The target was a bacterial DUF4440 domain-containing protein.

Target sequence: MSILAKYNAAMEAKDEAAMNEILHDDYKFTMHASGNVLGKADVIKWAMSGDIKRDKIRVLFENDEIGVEHAFVTFNDGNTEAVMAVFKYQDGKMISLETGATKIPK

Starting nanobody, numbered sequentially along the chain: QLQLVESGGGLVQAGGSMRLSCAASGFSYILAMGWHRQAPGKQRELVAKIDSGGADYDDSVKGRFTISRDNTKNTVYLQMNSLKVEDTAVYYCAAVRPGYYPNVTYWGQGTQVTVSS

Every structure and outcome here was computed, and nothing was measured.

## Trial 1: Ser28 and Arg97

The nanobody changes p.Ser28Tyr in CDR1 and p.Arg97Tyr in CDR3 together scored far below the starting parent. Ser28 had touched target Asp51 and hydrogen-bonded to Asn76, while Arg97 had rested on target Phe75 and formed a salt bridge with Asp77. The variant could not be placed reliably, so its contacts were unknown.

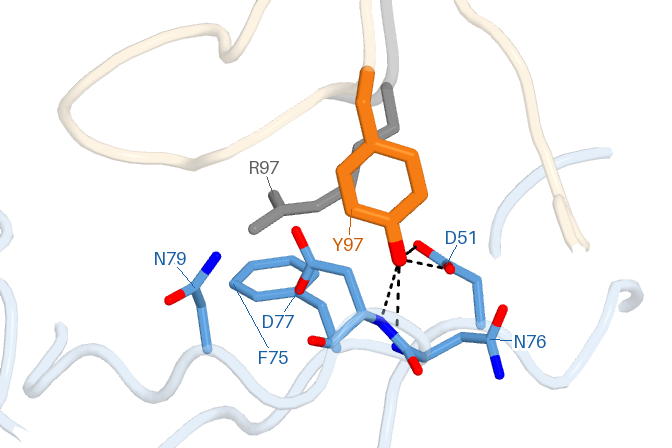
The p.Arg97Tyr change near target Phe75 and Asp77, with the old side chain gray, the new one orange and target residues blue. Only one of the repeated predictions is pictured each time, with dashes for its possible hydrogen bonds; the text follows the consensus of the predictions, so the two can differ.

## Trial 2: Leu31

In CDR1, p.Leu31Lys was predicted to weaken binding. Leucine had only grazed target Met31, Asn36 and Leu38. Lysine settled against Asn36, but binder Ser28 lost its packing against target Asn76, and binder Asn103 its hydrogen bond to target Ser34.

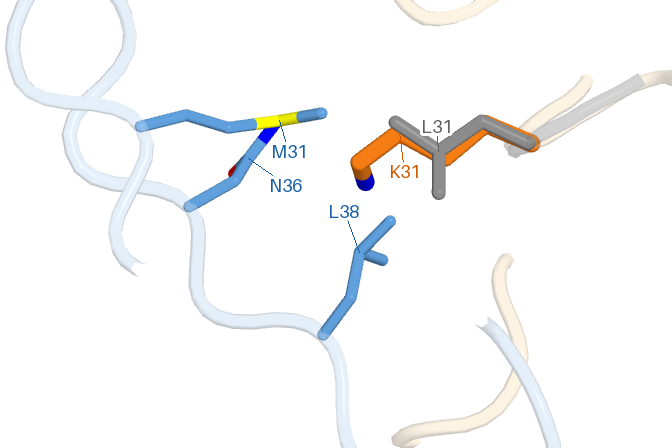
The p.Leu31Lys change beside target Met31, Asn36 and Leu38.

## Trial 3: Arg97

Alone, p.Arg97Tyr was predicted to be severely damaging. No dependable binding arrangement emerged, even with binder Ser28 intact. Tyrosine might have packed against target Phe75, but it lacked the positive charge to pair with Asp77, a likely reason for the loss.

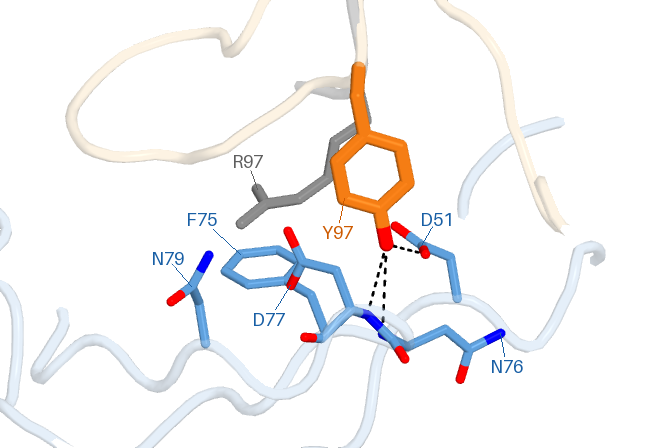
The p.Arg97Tyr change with target Phe75, Asp77 and Asn79.

## Trial 4: Ser28 and Tyr29

The CDR1 pair p.Ser28Ala and p.Tyr29Ile was expected to reduce affinity. Tyr29 had spread across target Lys45, Trp46, Ser49 and Asp51. Isoleucine offered no broad ring for that surface, and alanine no hydroxyl for target Asn76. Either could have mattered, and the variant's placement was uncertain.

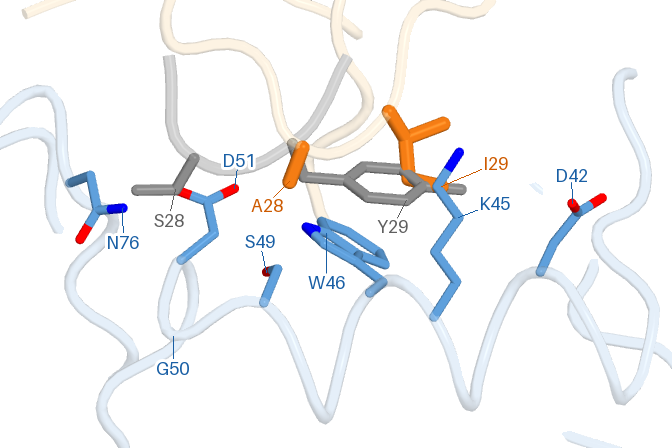
The p.Ser28Ala and p.Tyr29Ile changes near target Trp46, Asp51 and Asn76.

## Trial 5: Ser28 and Val96

Combining p.Ser28Leu with p.Val96Thr in CDR3 gave a predicted gain, and this design became the parent. Leu28 gave up the hydrogen bond to target Asn76 but packed along Gly50 as well as Asp51 and Asn76. Binder Arg97 stopped packing against target Asp77, though their salt bridge survived. Neither valine nor threonine at 96 made lasting target contact. Leucine's wider reach was a plausible explanation, but this trial did not separate the changes.

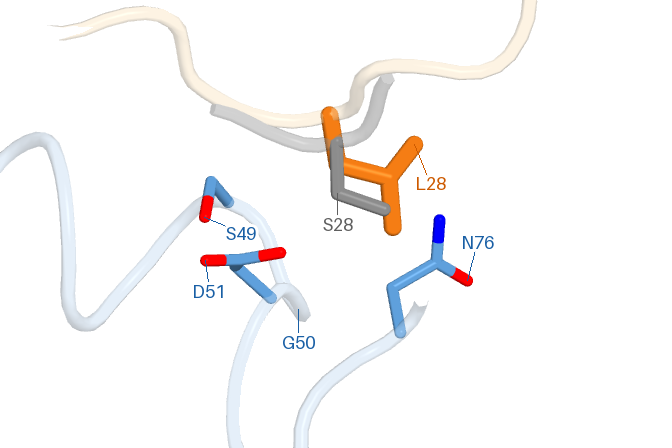
The p.Ser28Leu change beside target Gly50, Asp51 and Asn76.

## Trial 6: Leu31 and Arg97

With p.Leu31Asp and p.Arg97Tyr, the design scored far below its new parent. Leu31 had only skimmed target Asn36 and Leu38, whereas Arg97 had supplied the salt bridge to target Asp77. No reliable complex emerged. Tyrosine at 97 had already done that alone, so aspartate's effect remained unknown.

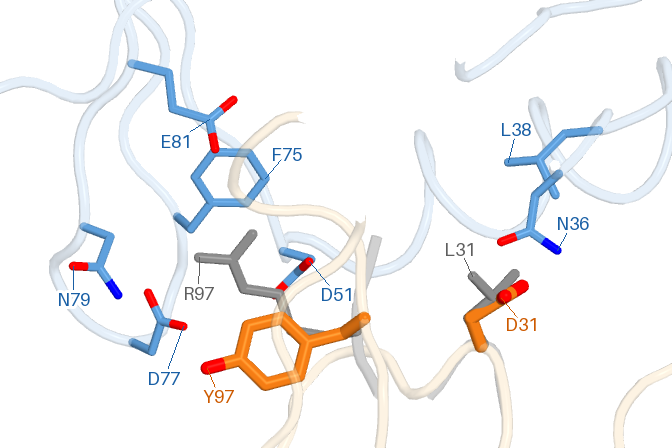
The p.Leu31Asp and p.Arg97Tyr changes, overlaid on the parent's pose, near target Asn36, Leu38, Phe75 and Asp77.

## Trial 7: Tyr29 and Tyr100

Pairing p.Tyr29Asp with p.Tyr100Leu in CDR3 brought a large predicted loss. Tyr100 had nestled among target Phe29, Trp46, Val73, Phe75, Val83 and Thr99, its backbone hydrogen-bonded to Glu81. Leucine may have underfilled this mostly hydrophobic pocket, while Asp29 may have been repelled by target Asp51. Without a trustworthy placement, both ideas remained conjecture.

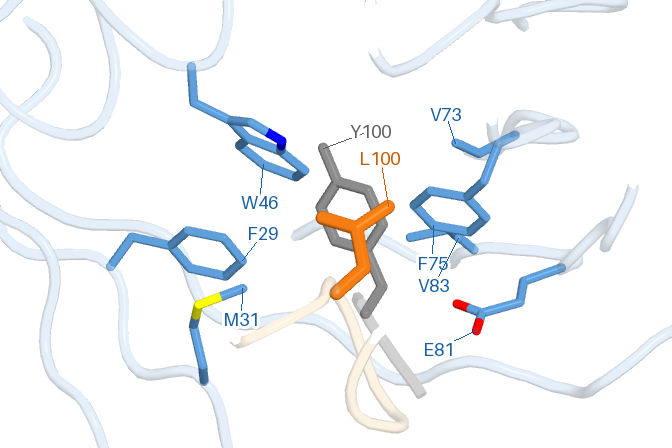
The p.Tyr100Leu change among target Phe29, Trp46, Val73, Phe75 and Val83.

## Trial 8: Arg97 and Tyr106

The CDR3 changes p.Arg97Ile and p.Tyr106Asn were predicted to weaken binding greatly. Both original residues had held target Asp77, Arg97 through its charge and Tyr106 through packing and a hydrogen bond. The variant found no convincing position, perhaps because Asp77 lost both partners at once.

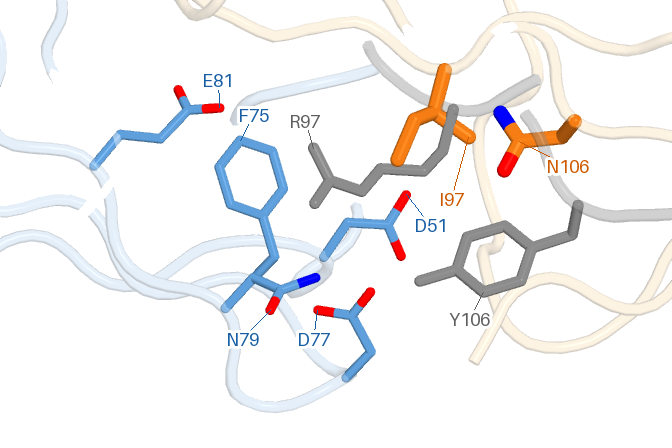
The p.Arg97Ile and p.Tyr106Asn changes around target Phe75 and Asp77.

## Trial 9: Leu31

Repeated on the parent carrying Leu28 and Thr96, p.Leu31Lys scored far below it. Lysine again lay against target Asn36, where leucine had lightly touched Asn36 and Leu38. A charge may have been unwelcome beside hydrophobic target Met31 and Leu38, but the contacts did not explain the size of the loss.

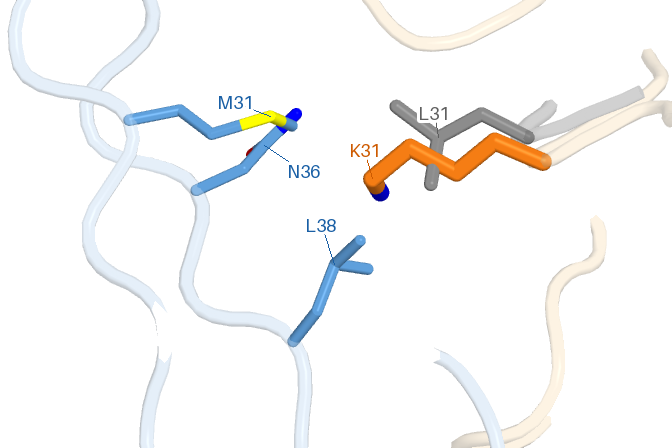
The p.Leu31Lys change near target Met31, Asn36 and Leu38.

## Trial 10: Leu28

The change p.Leu28Gly was expected to reduce affinity. Packing against target Gly50, Asp51 and Asn76 gave way to a backbone hydrogen bond with Asp51. Binder Tyr29 gained a hydrogen bond to target Asp42 but stopped packing against Asp51. The new bonds apparently did not repay the lost surface contact.

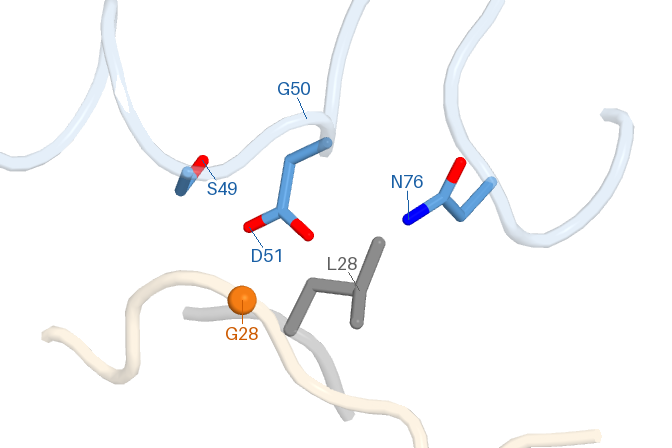
The p.Leu28Gly change beside target Gly50, Asp51 and Asn76.

## Trial 11: Leu28 and Pro102

Together, p.Leu28Ser and the CDR3 change p.Pro102Ala were predicted to be advantageous, and both passed into the parent. Ser28 regained its hydrogen bond to target Asn76 while packing only against Asp51. Pro102 had rested on target Ala33, whereas alanine merely brushed Glu81. Next door, binder Tyr101 gained contact with target Thr102. Removing proline's rigid ring may have let the loop settle better, though this trial alone could not assign credit.

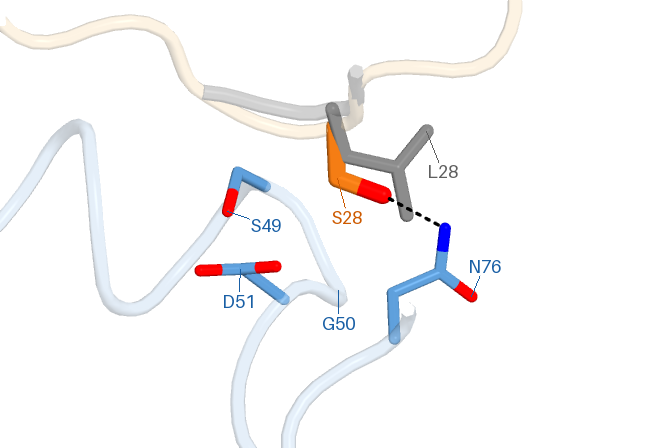
The p.Leu28Ser change with target Gly50, Asp51 and Asn76.

## Trial 12: Pro98 and Tyr100

In CDR3, p.Pro98Phe with p.Tyr100Phe scored below the parent. Phe98 kept proline's contacts with target Met31 and Trp46 and added Phe29 and Phe75. Phe100 retained tyrosine's pocket contacts and backbone bond. The contacts therefore did not explain the loss. Crowding, a less constrained loop or the missing hydroxyl might have contributed.

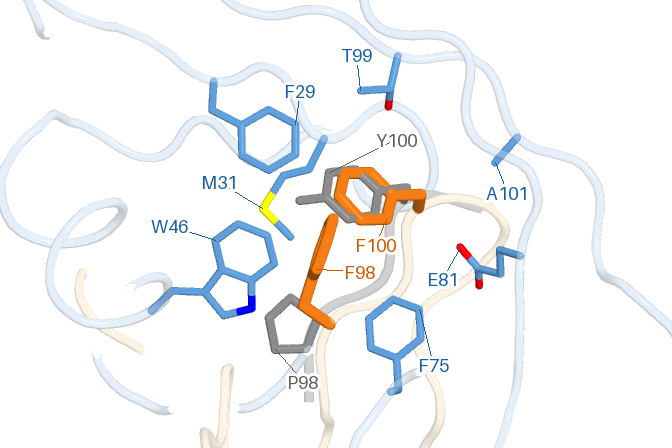
The p.Pro98Phe and p.Tyr100Phe changes among target Phe29, Met31, Trp46 and Phe75.

## Trial 13: Tyr29 and Tyr101

A large predicted loss followed p.Tyr29Ala combined with p.Tyr101Phe in CDR3. Ala29 still touched target Trp46 but no longer reached Lys45, Ser49 or Asp51. Phe101 preserved tyrosine's backbone bond to target Glu81 and its packing along Glu81, Ala101, Thr102 and Lys103. That pointed toward the missing ring at 29, without isolating it.

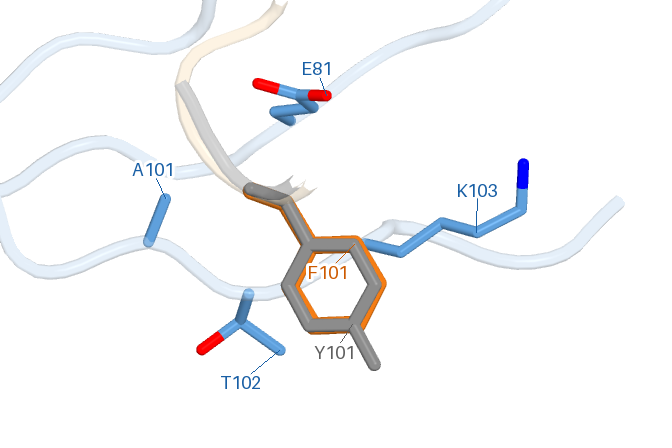
The p.Tyr101Phe change against target Glu81, Ala101, Thr102 and Lys103.

## Trial 14: Ala102

The change p.Ala102Ser was predicted to be tolerated, scoring about level with the parent, which was retained. Alanine had grazed target Glu81, and serine grazed Ala33 and Glu81. This peripheral position seemed to accept either small side chain.

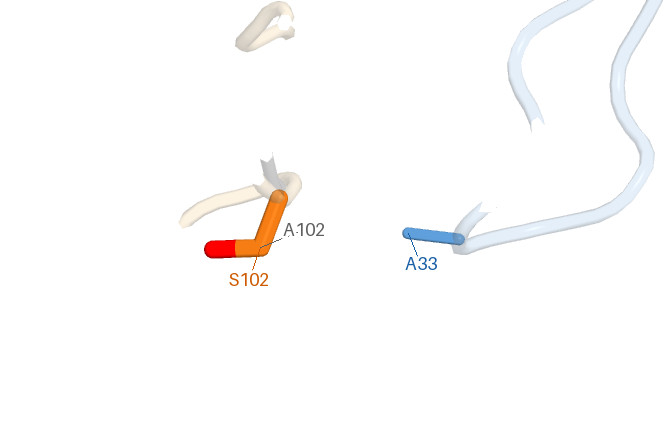
The p.Ala102Ser change next to target Ala33.

## Trial 15: Tyr100 and Asn103

The CDR3 pair p.Tyr100Val and p.Asn103Val was expected to reduce affinity sharply. Val100 kept the backbone bond to target Glu81 and touched Val83, Thr99 and Ala101, but fell short of Phe29, Trp46, Val73 and Phe75. Val103 exchanged a hydrogen bond to target Asn36 for packing against Ser34. The underfilled pocket seemed the likelier cause, although the lost bond could also have mattered.

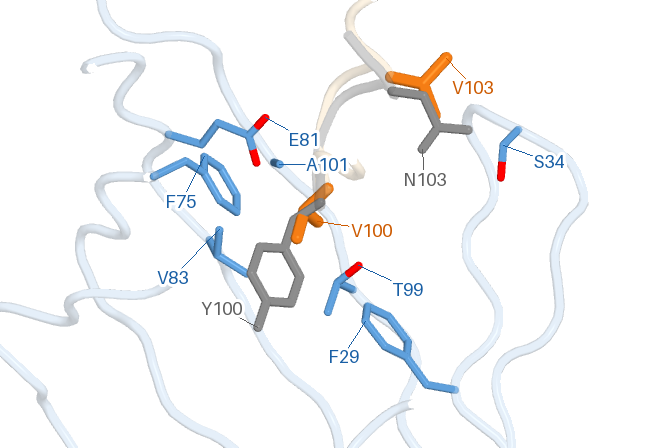
The p.Tyr100Val and p.Asn103Val changes near target Phe29, Ser34, Phe75 and Val83.

## Trial 16: Pro98

By itself, p.Pro98Thr was predicted to be damaging. Threonine met target Met31 and Trp46 just as proline had, so the contacts offered no explanation. Proline's ring may have helped shape CDR3, which would also fit the loss in the trial containing Phe98.

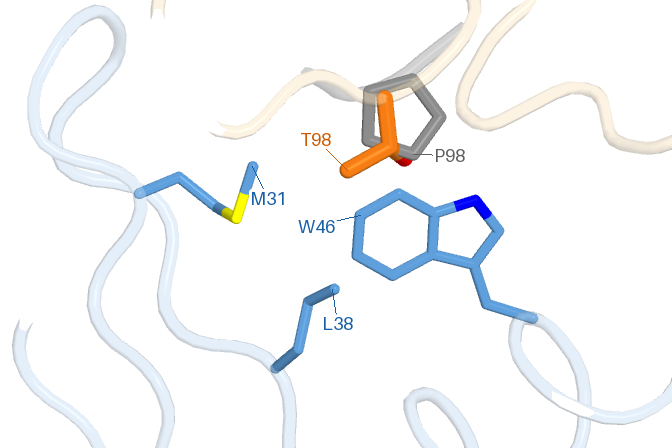
The p.Pro98Thr change beside target Met31, Leu38 and Trp46.

## Trial 17: Ser28

Made alone, p.Ser28Leu was predicted to strengthen binding, and it was kept. Leucine traded serine's hydrogen bond to target Asn76 for broader packing across Ser49, Gly50, Asp51 and Asn76, apparently a worthwhile exchange. This also suggested that the gain in trial 11 had come from Ala102, despite the return to serine.

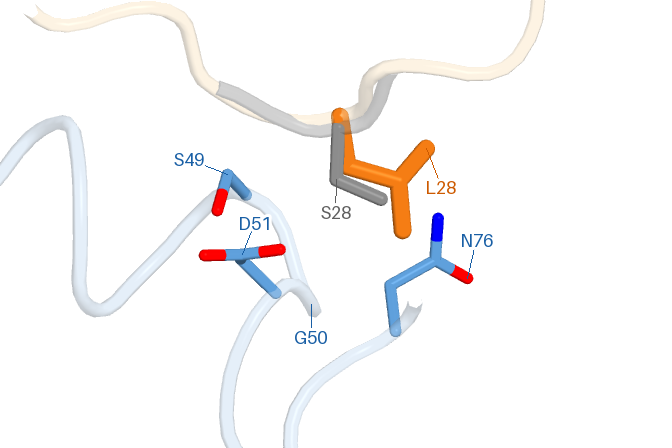
The p.Ser28Leu change among target Ser49, Gly50, Asp51 and Asn76.

## What the predictions favored

The best design carried p.Ser28Leu, p.Val96Thr and p.Pro102Ala. It scored far above the starting nanobody, with a confidently modelled interface.

Final sequence: QLQLVESGGGLVQAGGSMRLSCAASGFLYILAMGWHRQAPGKQRELVAKIDSGGADYDDSVKGRFTISRDNTKNTVYLQMNSLKVEDTAVYYCAATRPGYYANVTYWGQGTQVTVSS

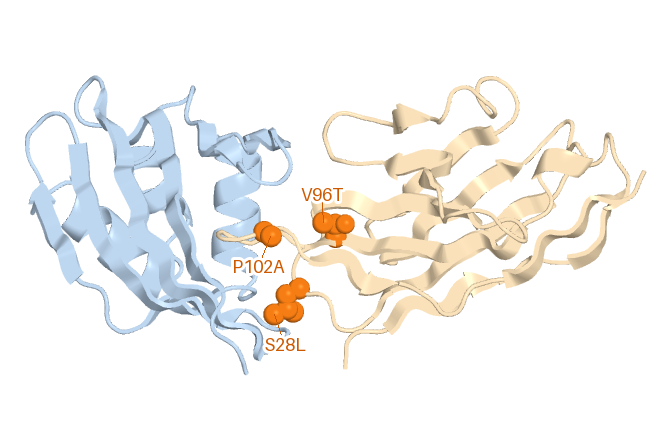
The whole final complex, with the target pale blue, the binder pale orange and the side chains that differ from the start as orange spheres.

The predictions favored a positive charge at binder position 97, where arginine paired with target Asp77, supported by binder Tyr106. They also favored aromatic rings at binder position 100, in the pocket lined by target Phe29, Trp46 and Phe75, and at binder position 29, against the target helix bearing Lys45 and Trp46. The evidence for both rings came from paired changes. The backbones of binder Tyr100 and Tyr101 fastened CDR3 to target Glu81.

Around that core, the preferred binder residues were leucine at 28 for broad packing, proline at 98, and a small alanine or serine at 102. Thr96 was carried along without a separate test. The changes to avoid were lysine at 31, glycine at 28, and replacement of Arg97 or Pro98, along with combinations that stripped the ring from Tyr29 or Tyr100.